The target is a phosphopantetheine-binding protein from Klebsiella pneumoniae: RALPQPDPEANRQQYVAPRNELEQTLAAIWAAVLNVQQVGLDDNFFELGGDSILSIQVVSRARQVGLHFSPRDLFQHQTVQTLAAVAT

The starting binder is a nanobody: EVQLVESGGGLVQPGGSLRLSCAASGRFTSSHIMGWFRQAPGQEREFVALIGTNGDRTDYSDSAKGRFTISRDNAKNTVYLQMNSLKPEDTGVYFCAALDERDMEEMYWGQGTQVTVSS

Here is the predicted structure of the unmutated complex.
């Protein structure tokens, strides 16, 4: 009996697209750091395989493009949508 | 309150090597993620390397991969960055960083050590 493989179409069926440039930028940074093809507004960073080390990389990459938030902010606001609301 | 003191910076020729050290004290434990960042004049501080709490996980920036190695000695509360094949674009102030993985509250920084790669 074969186990189901992860289905990228299932992730796309639940995908909520970024609504503005800030959210597009965060989603792209998360996708690159997590090594996934796309990240939607409601995807949870840690459920996608994020951890404390990857959260530091997200913060560092975001700062390089002018977005400021802390690892604690990401730990408290674990979706692109909620993190974008506190990023400056 | 975590104190971080970097050492080992200096002037080196292109292709040369340096080894940076960062001694941690204060409320530092093995639960801290450690890392190195660098800052060139007029630029934001950028990620170079990170190492996990037990040393089993390391991540590097694209510019550091293959040339730099991060390591840590938890018995000495020290993190190291071995930098080989140095290039002028590696010039900058290198900062040690620490973050307690248990709460992710505050990133601590050292004062920085200058690395200059010039012929």
């Amino acid at each position: 009996r074969a186990l189901p493989q992860p289905d990228p179409e299932a992730n796309r069926q639940q995908y909520v697209a970024p609504r503005n440039e800030l959210e597009q930028t965060l989603a792209a940074i998360w996708a690159a750091v997590l090594n996934v093809q796309q990240v939607g507004l409601d995807d949870n960073f840690f459920e996608l395989g994020g951890d404390s080390i990857l959260s530091i990389q997200v913060v560092s990459r975001a700062r390089q493009v002018g977005l400021h938030f802390s690892p604690r902010d990401l730990f408290q606001h674990q979706t692109v949508q909620t993190l974008a609301a506190v990023a400056t | 309150e975590v104190q971080l003191v970097e050492s080992g910076g200096g002037l080196v020729q292109p292709g040369g090597s340096l080894r940076l050290s960062c001694a941690a004290s204060g409320r530092f434990t093995s639960s801290h993620i450690m890392g190195w960042f660098r800052q060139a004049p007029g630029q934001e501080r950028e990620f170079v390397a990170l190492i996990g709490t037990n040393g089993d996980r390391t991540d590097y920036s694209d510019s550091a991969k293959g040339r730099f190695t991060i390591s840590r000695d938890n018995a000495k509360n020290t993190v190291y960055l071995q930098m080989n094949s140095l290039k002028p674009e590696d010039t900058g102030v290198y900062f040690c960083a620490a973050l307690d993985e248990r709460d992710m509250e505050e990133m601590y920084w050292g004062q920085g050590t200058q690395v200059t790669v010039s012929s």

The site is mostly helical. The target's Ile53, Ile56, Pro71 and Phe75 offer hydrophobic surface, bordered by polar Ser52, Gln57, Ser60 and Gln64 and charged Asp51 and Arg72. The nanobody meets it with its CDR loops and part of its framework.

All structures and outcomes here come from a structural model, so they are plausible predictions that no experiment has checked. Numbering runs sequentially along each chain, without an antibody scheme. Every swap is in the binder, and each mutant is compared with the baseline, the best design so far.

## I33M+R57M+M104T

In CDR1, Ile33 rests against the target's Ser52, Ile53 and Ile56. CDR2's Arg57 forms a salt bridge with target Asp51 and touches Ile53. CDR3's Met104 contacts target Ser52 and Phe75 and makes a backbone hydrogen bond with Arg72.

This mutant's predicted affinity sinks below the baseline. The binder docks differently, with the swapped residues now meeting target Ser60, Arg61 and Arg63. Changing several anchors together probably undermines the original pose.

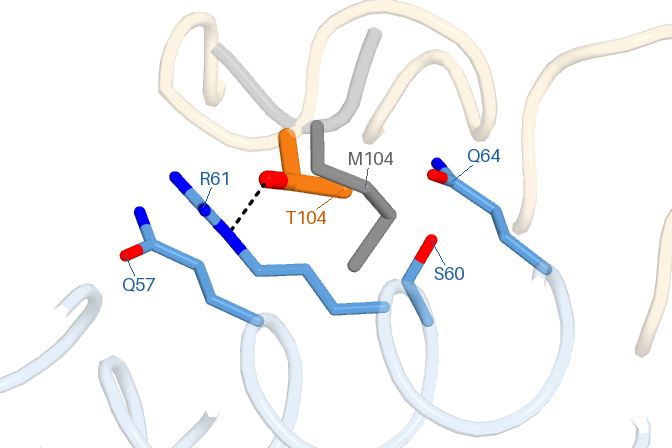
M104T near target Ser60 and Arg61, with the old binder overlaid on the new pose; the old side chain is gray, the new orange and the target blue. Dashes in these pictures mark polar contacts in a single prediction; some don't hold up in repeat predictions, and the text doesn't count them.

## G52L+L99N+D103N

The binder's Gly52 grazes target Ile53, Leu99 lies against Ile56 and Pro71, and Asp103 brushes Arg72.

Predicted binding falls far short of the baseline, and no reliable pose emerges. Polar asparagine may suit the hydrophobic patch poorly, or leucine may crowd a space that held only glycine.

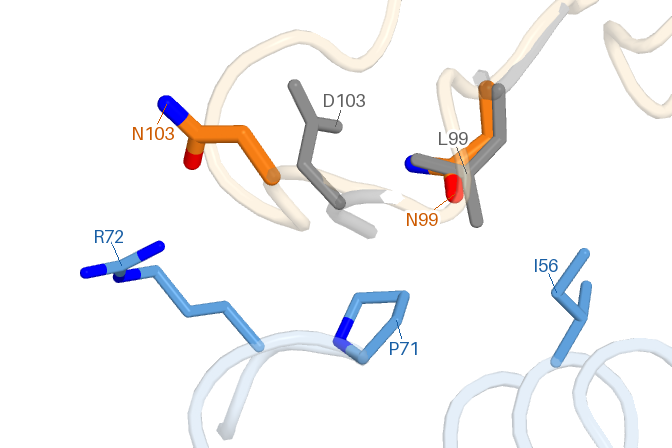
L99N and D103N overlaid on the earlier pose, beside target Ile56, Pro71 and Arg72.

## H32Y+L99I+M107A

The binder's His32 has no stable partner, while Leu99 and Met107 both touch target Ile56, and Leu99 also reaches Pro71.

Here the swaps lower predicted binding. Ile99 contacts only Ile56, and neither Tyr32 nor Ala107 engages the target. Binder Met104 picks up Ile56, but framework Arg45 loses its backbone hydrogen bond to target Gln64. Shortening residue 107 plausibly costs hydrophobic cover.

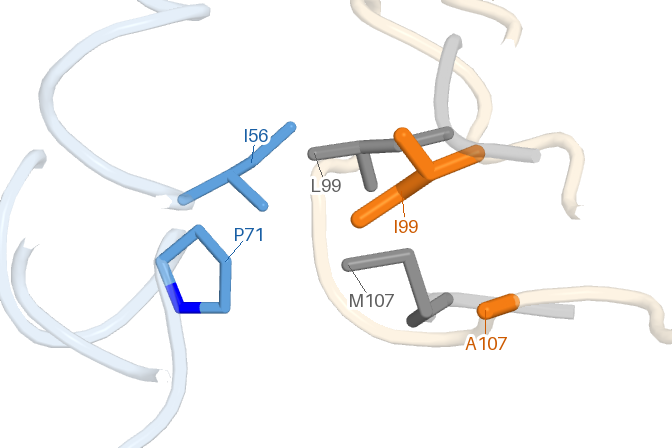
L99I and M107A beside target Ile56 and Pro71.

## E101D

Glu101 in CDR3 sits against target Ser52 and hydrogen-bonds to it.

With E101D, the modelled hold on the target is about unchanged. The shorter aspartate keeps the hydrogen bond but loses the packing, and binder Ile33 slips off target Ile56. The hydrogen bond seems to matter more than side-chain length.

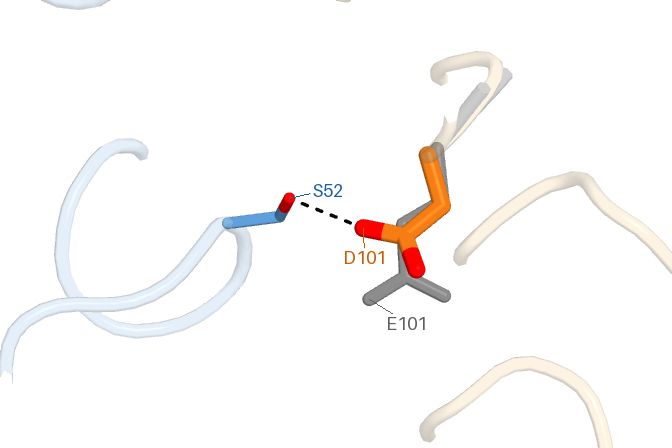
E101D beside target Ser52.

## L50V

Leu50 in CDR2 spans the target's Ile53 and Ile56.

L50V keeps predicted affinity near baseline. Valine reaches only Ile53, and binder Leu99 and Glu101 lose some packing. Framework Phe47 gains contact with target Ile56, which may compensate.

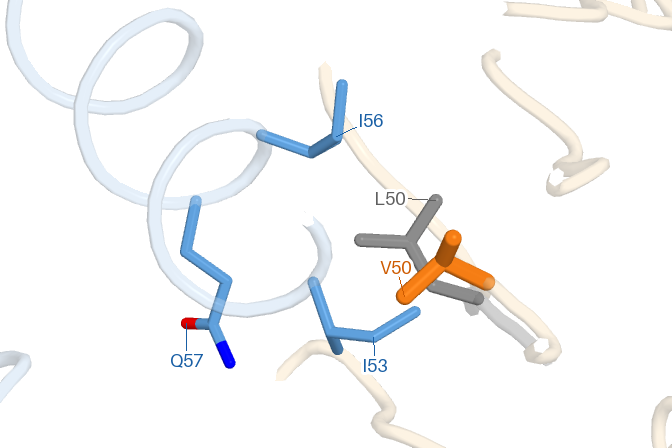
L50V beside target Ile53, Ile56 and Gln57.

## R57I+E101T

Both swaps replace charged binder residues: Arg57, paired with target Asp51, and Glu101, bonded to target Ser52.

This mutant's predicted affinity drops far below the baseline, with no dependable pose. Isoleucine cannot form a salt bridge, and threonine may be too short to reach the serine. Either could be responsible.

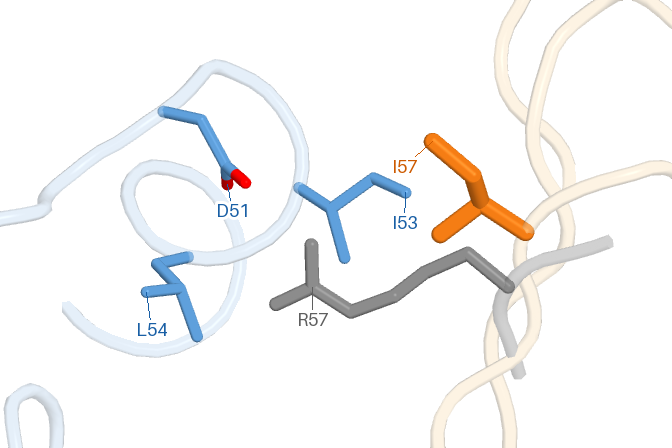
R57I beside target Asp51, Ile53 and Leu54.

## L99I

Leu99 in CDR3 contacts target Ile56 and Pro71.

The mutant's predicted binding outperforms the baseline, so L99I is carried forward. Isoleucine keeps both contacts, and binder Met104 now also touches target Ile56. Branching nearer the backbone may help these side chains fit together. The earlier loss with H32Y+L99I+M107A therefore probably came from the accompanying swaps.

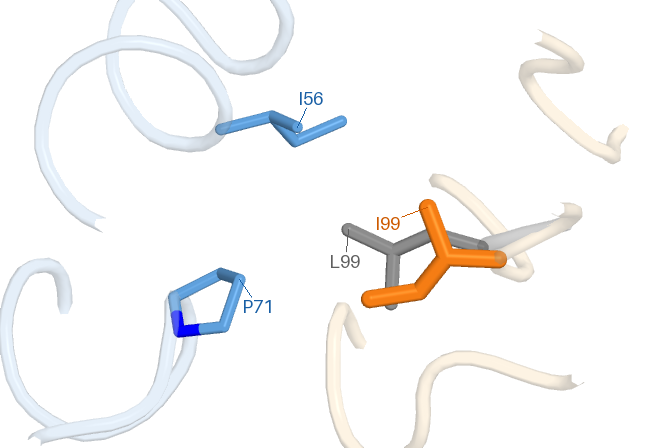
L99I beside target Ile56 and Pro71.

## L50R+I51V+R57Q

In CDR2, Leu50 covers target Ile53 and Ile56, Ile51 skims Ile53, and Arg57 pairs with Asp51.

Here the swaps sharply lower predicted binding, leaving no trustworthy pose. They put a charge against hydrophobic surface and remove the charge facing Asp51, both plausible costs.

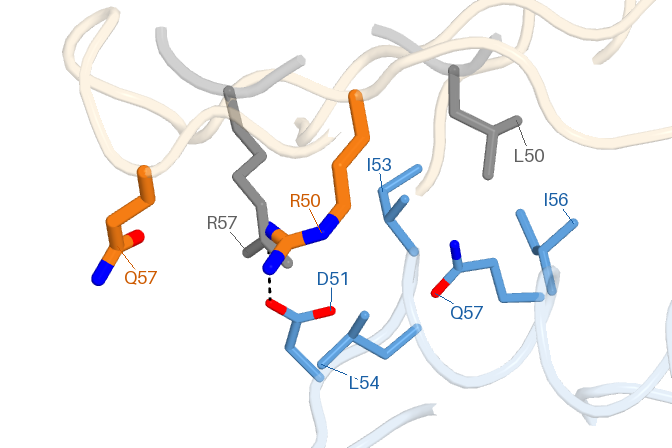
L50R and R57Q among target Asp51, Ile53, Ile56 and Gln57.

## I51L+R57K+I99L

The binder's Ile51 lightly touches target Ile53, Arg57 pairs with Asp51, and Ile99 meets Ile56 and Pro71.

With these swaps, the modelled hold loosens. Each new residue keeps its predecessor's contacts, including the salt bridge, but binder Met104 loses target Ile56. Undoing L99I could explain the decline, so lysine is not necessarily to blame.

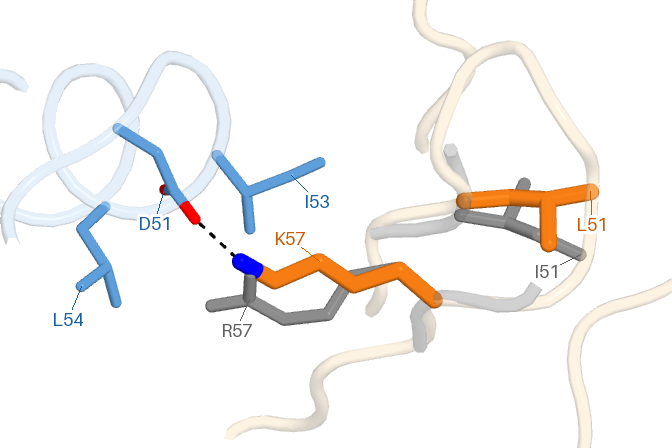
R57K and I51L beside target Asp51, Ile53 and Leu54.

## R57G+M107R

The binder's Arg57 supplies the salt bridge to target Asp51, and Met107 leans on target Ile56.

Against the baseline, this pair greatly lowers predicted affinity, and the model finds no convincing pose. Glycine removes the bridge while arginine brings charge to a hydrophobic contact, and their effects cannot be separated.

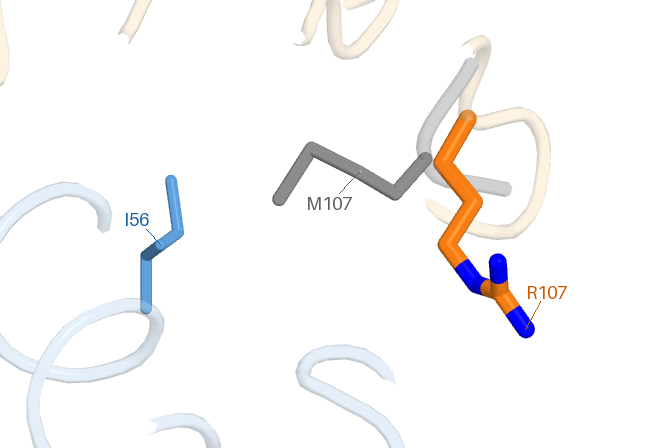
M107R overlaid on the earlier pose, beside target Ile56.

## G52S+N54S+D103T

The binder's Gly52 grazes target Ile53, while Asn54 and Asp103 have no lasting contact in this baseline.

This mutant's affinity probably rises above the baseline, and all three swaps are kept. The binder's new Ser52 still only grazes Ile53, Ser54 stays clear, and Thr103 brushes target Arg72. Such light contacts do not explain the gain.

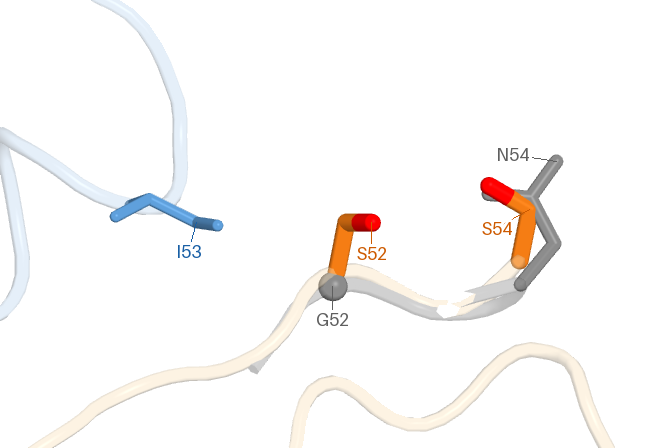
G52S and N54S near target Ile53.

## T53P

Thr53 in CDR2 makes no steady contact with the target.

The mutant's predicted binding underperforms the baseline. Proline makes no steady contact either, so the cause may be indirect: its rigid ring could distort the loop that carries Arg57.

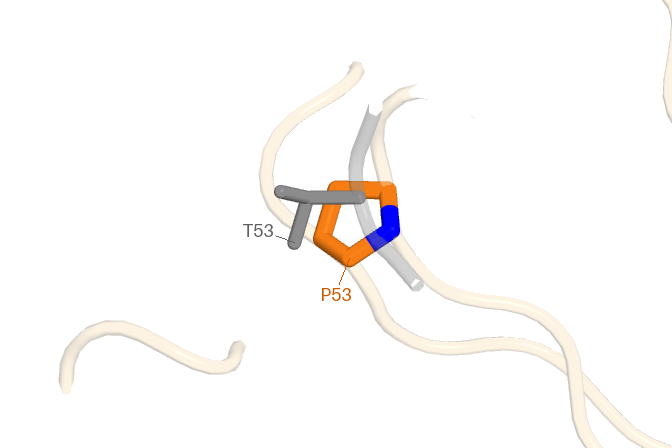
T53P, with no target residue near enough to draw.

## E105A

Glu105 in CDR3 lies against target Arg72 and forms a salt bridge with it.

Here E105A keeps predicted binding roughly steady, and the baseline stays. Alanine only skims target Pro71 and Arg72. The bridge appears dispensable, perhaps because water competes for both charges.

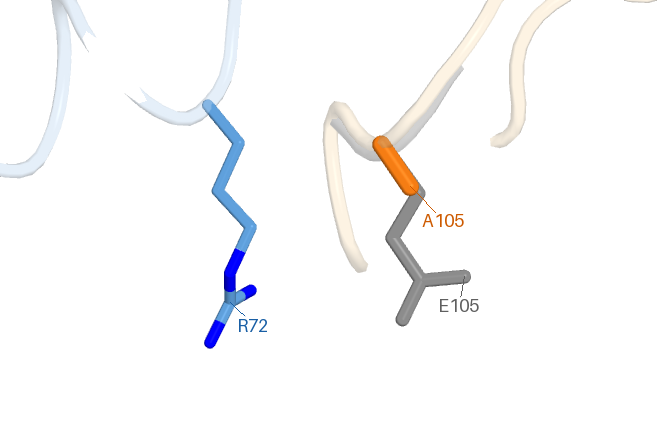
E105A beside target Arg72.

## I99L+E101Q

In the current baseline, Ile99 contacts target Pro71, and Glu101 hydrogen-bonds to target Ser52.

With these swaps, the modelled hold loosens greatly. Leu99 touches target Ile56 and Pro71, but binder Met104 loses both. Gln101 remains against target Ser52 without the hydrogen bond. Poorer packing and the missing bond probably both contribute.

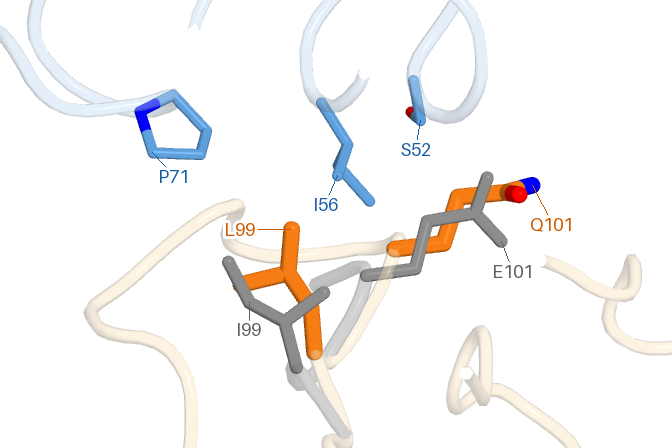
I99L and E101Q beside target Ser52, Ile56 and Pro71.

## D56R+M107L

The binder's Asp56 has no regular partner, and Met107 touches target Ile56.

This pair leaves predicted affinity about at baseline and is not adopted. Arg56 stays out of contact, while Leu107 preserves the packing on Ile56. Another sizeable hydrophobic residue apparently serves at 107.

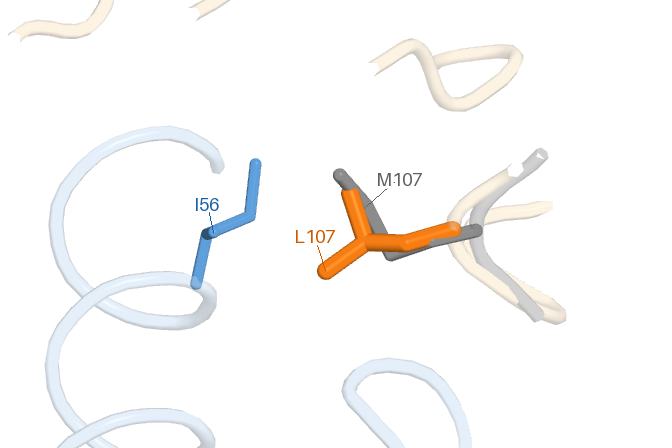
M107L beside target Ile56.

## T58A+E105A

Thr58 in CDR2 has no stable target contact, and Glu105 pairs with target Arg72.

This mutant's affinity probably climbs above the baseline, and both swaps are carried forward. Ala58 remains uninvolved, and Ala105 just brushes target Ser70 and Arg72. Since E105A alone was neutral, the gain likely comes from T58A or the combination, though the contacts do not show how.

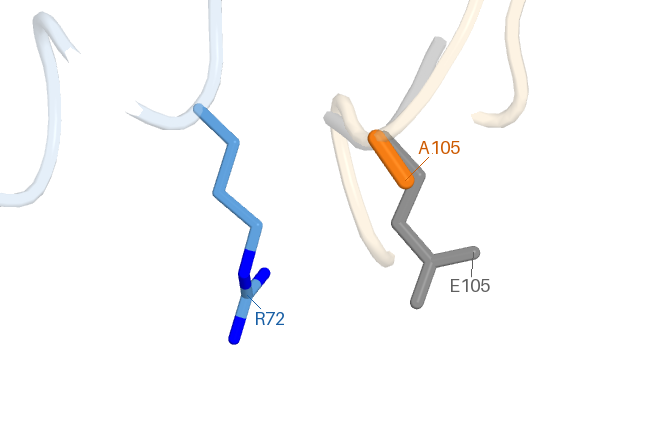
E105A beside target Arg72.

## S52V+R57V+M104W

The binder's Ser52 grazes target Ile53, and Arg57 pairs with Asp51. Met104 nestles among target Ser52, Ile56, Pro71 and Phe75, with its backbone bonded to Arg72.

Predicted binding trails the baseline badly, with no credible pose. The salt bridge is again removed, and tryptophan may be too bulky for the space that flexible methionine fills.

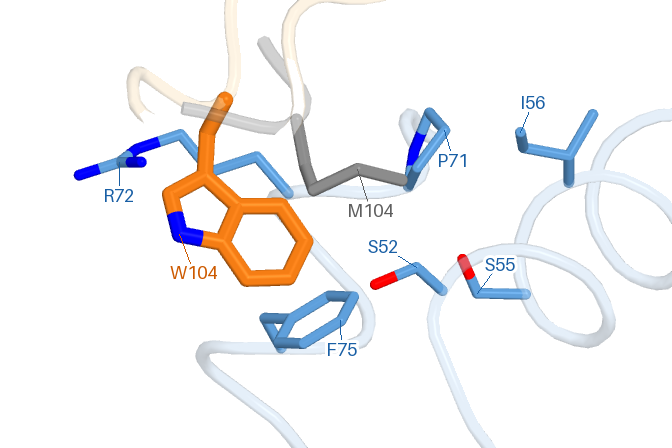
M104W overlaid on the earlier pose, among target Ser52, Ile56, Pro71, Arg72 and Phe75.

## I33F+D59F

The binder's Ile33 contacts target Ser52, Ile53 and Ile56. Asp59 touches target Ile53 and hydrogen-bonds to Gln57.

Here the swaps steeply lower predicted binding, and no pose is reliable. The rings may crowd the helix, and phenylalanine cannot replace aspartate's hydrogen bond.

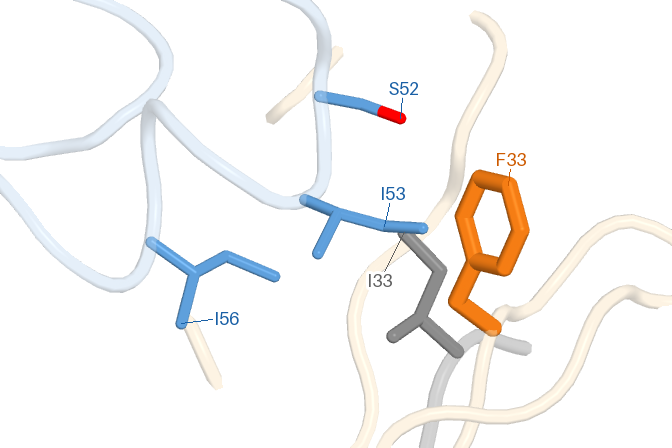
I33F beside target Ser52, Ile53 and Ile56.

## What this target wants

The best design carries G52S+N54S+T58A+L99I+D103T+E105A: EVQLVESGGGLVQPGGSLRLSCAASGRFTSSHIMGWFRQAPGQEREFVALISTSGDRADYSDSAKGRFTISRDNAKNTVYLQMNSLKPEDTGVYFCAAIDERTMAEMYWGQGTQVTVSS

Its interface is modelled with confidence, and it is predicted to bind far better than the start.

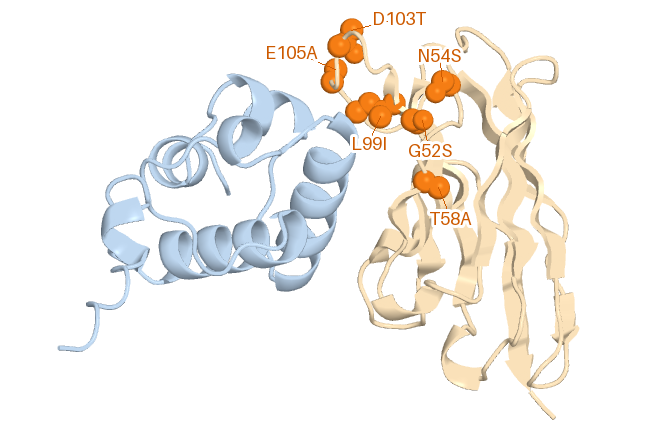
The final complex, with the target pale blue, the binder pale orange and the changed side chains as orange spheres.

The predictions favor medium-sized hydrophobic side chains over the target's Ile53, Ile56, Pro71 and Phe75, supplied by binder Ile33, Leu50, Ile99, Met104 and Met107. Isoleucine beats leucine at 99, while valine at 50 and leucine at 107 appear tolerated.

Around that core, they favor a positive charge at binder position 57 facing target Asp51, an acid at 101 bonding to target Ser52, and Asp59 bonding to target Gln57. Every mutant without that positive charge lost or changed its pose, although each carried other swaps too. Framework Glu44 and Phe47 extend the interface to target Gln64, Gln57 and Ser60. The salt bridge to target Arg72 looks optional, and small residues at binder positions 52, 54, 58, 103 and 105 accompany the predicted gains.

The predictions discourage proline at binder position 53 and, less certainly because the swaps came in groups, charged, polar or bulky aromatic replacements in the hydrophobic core.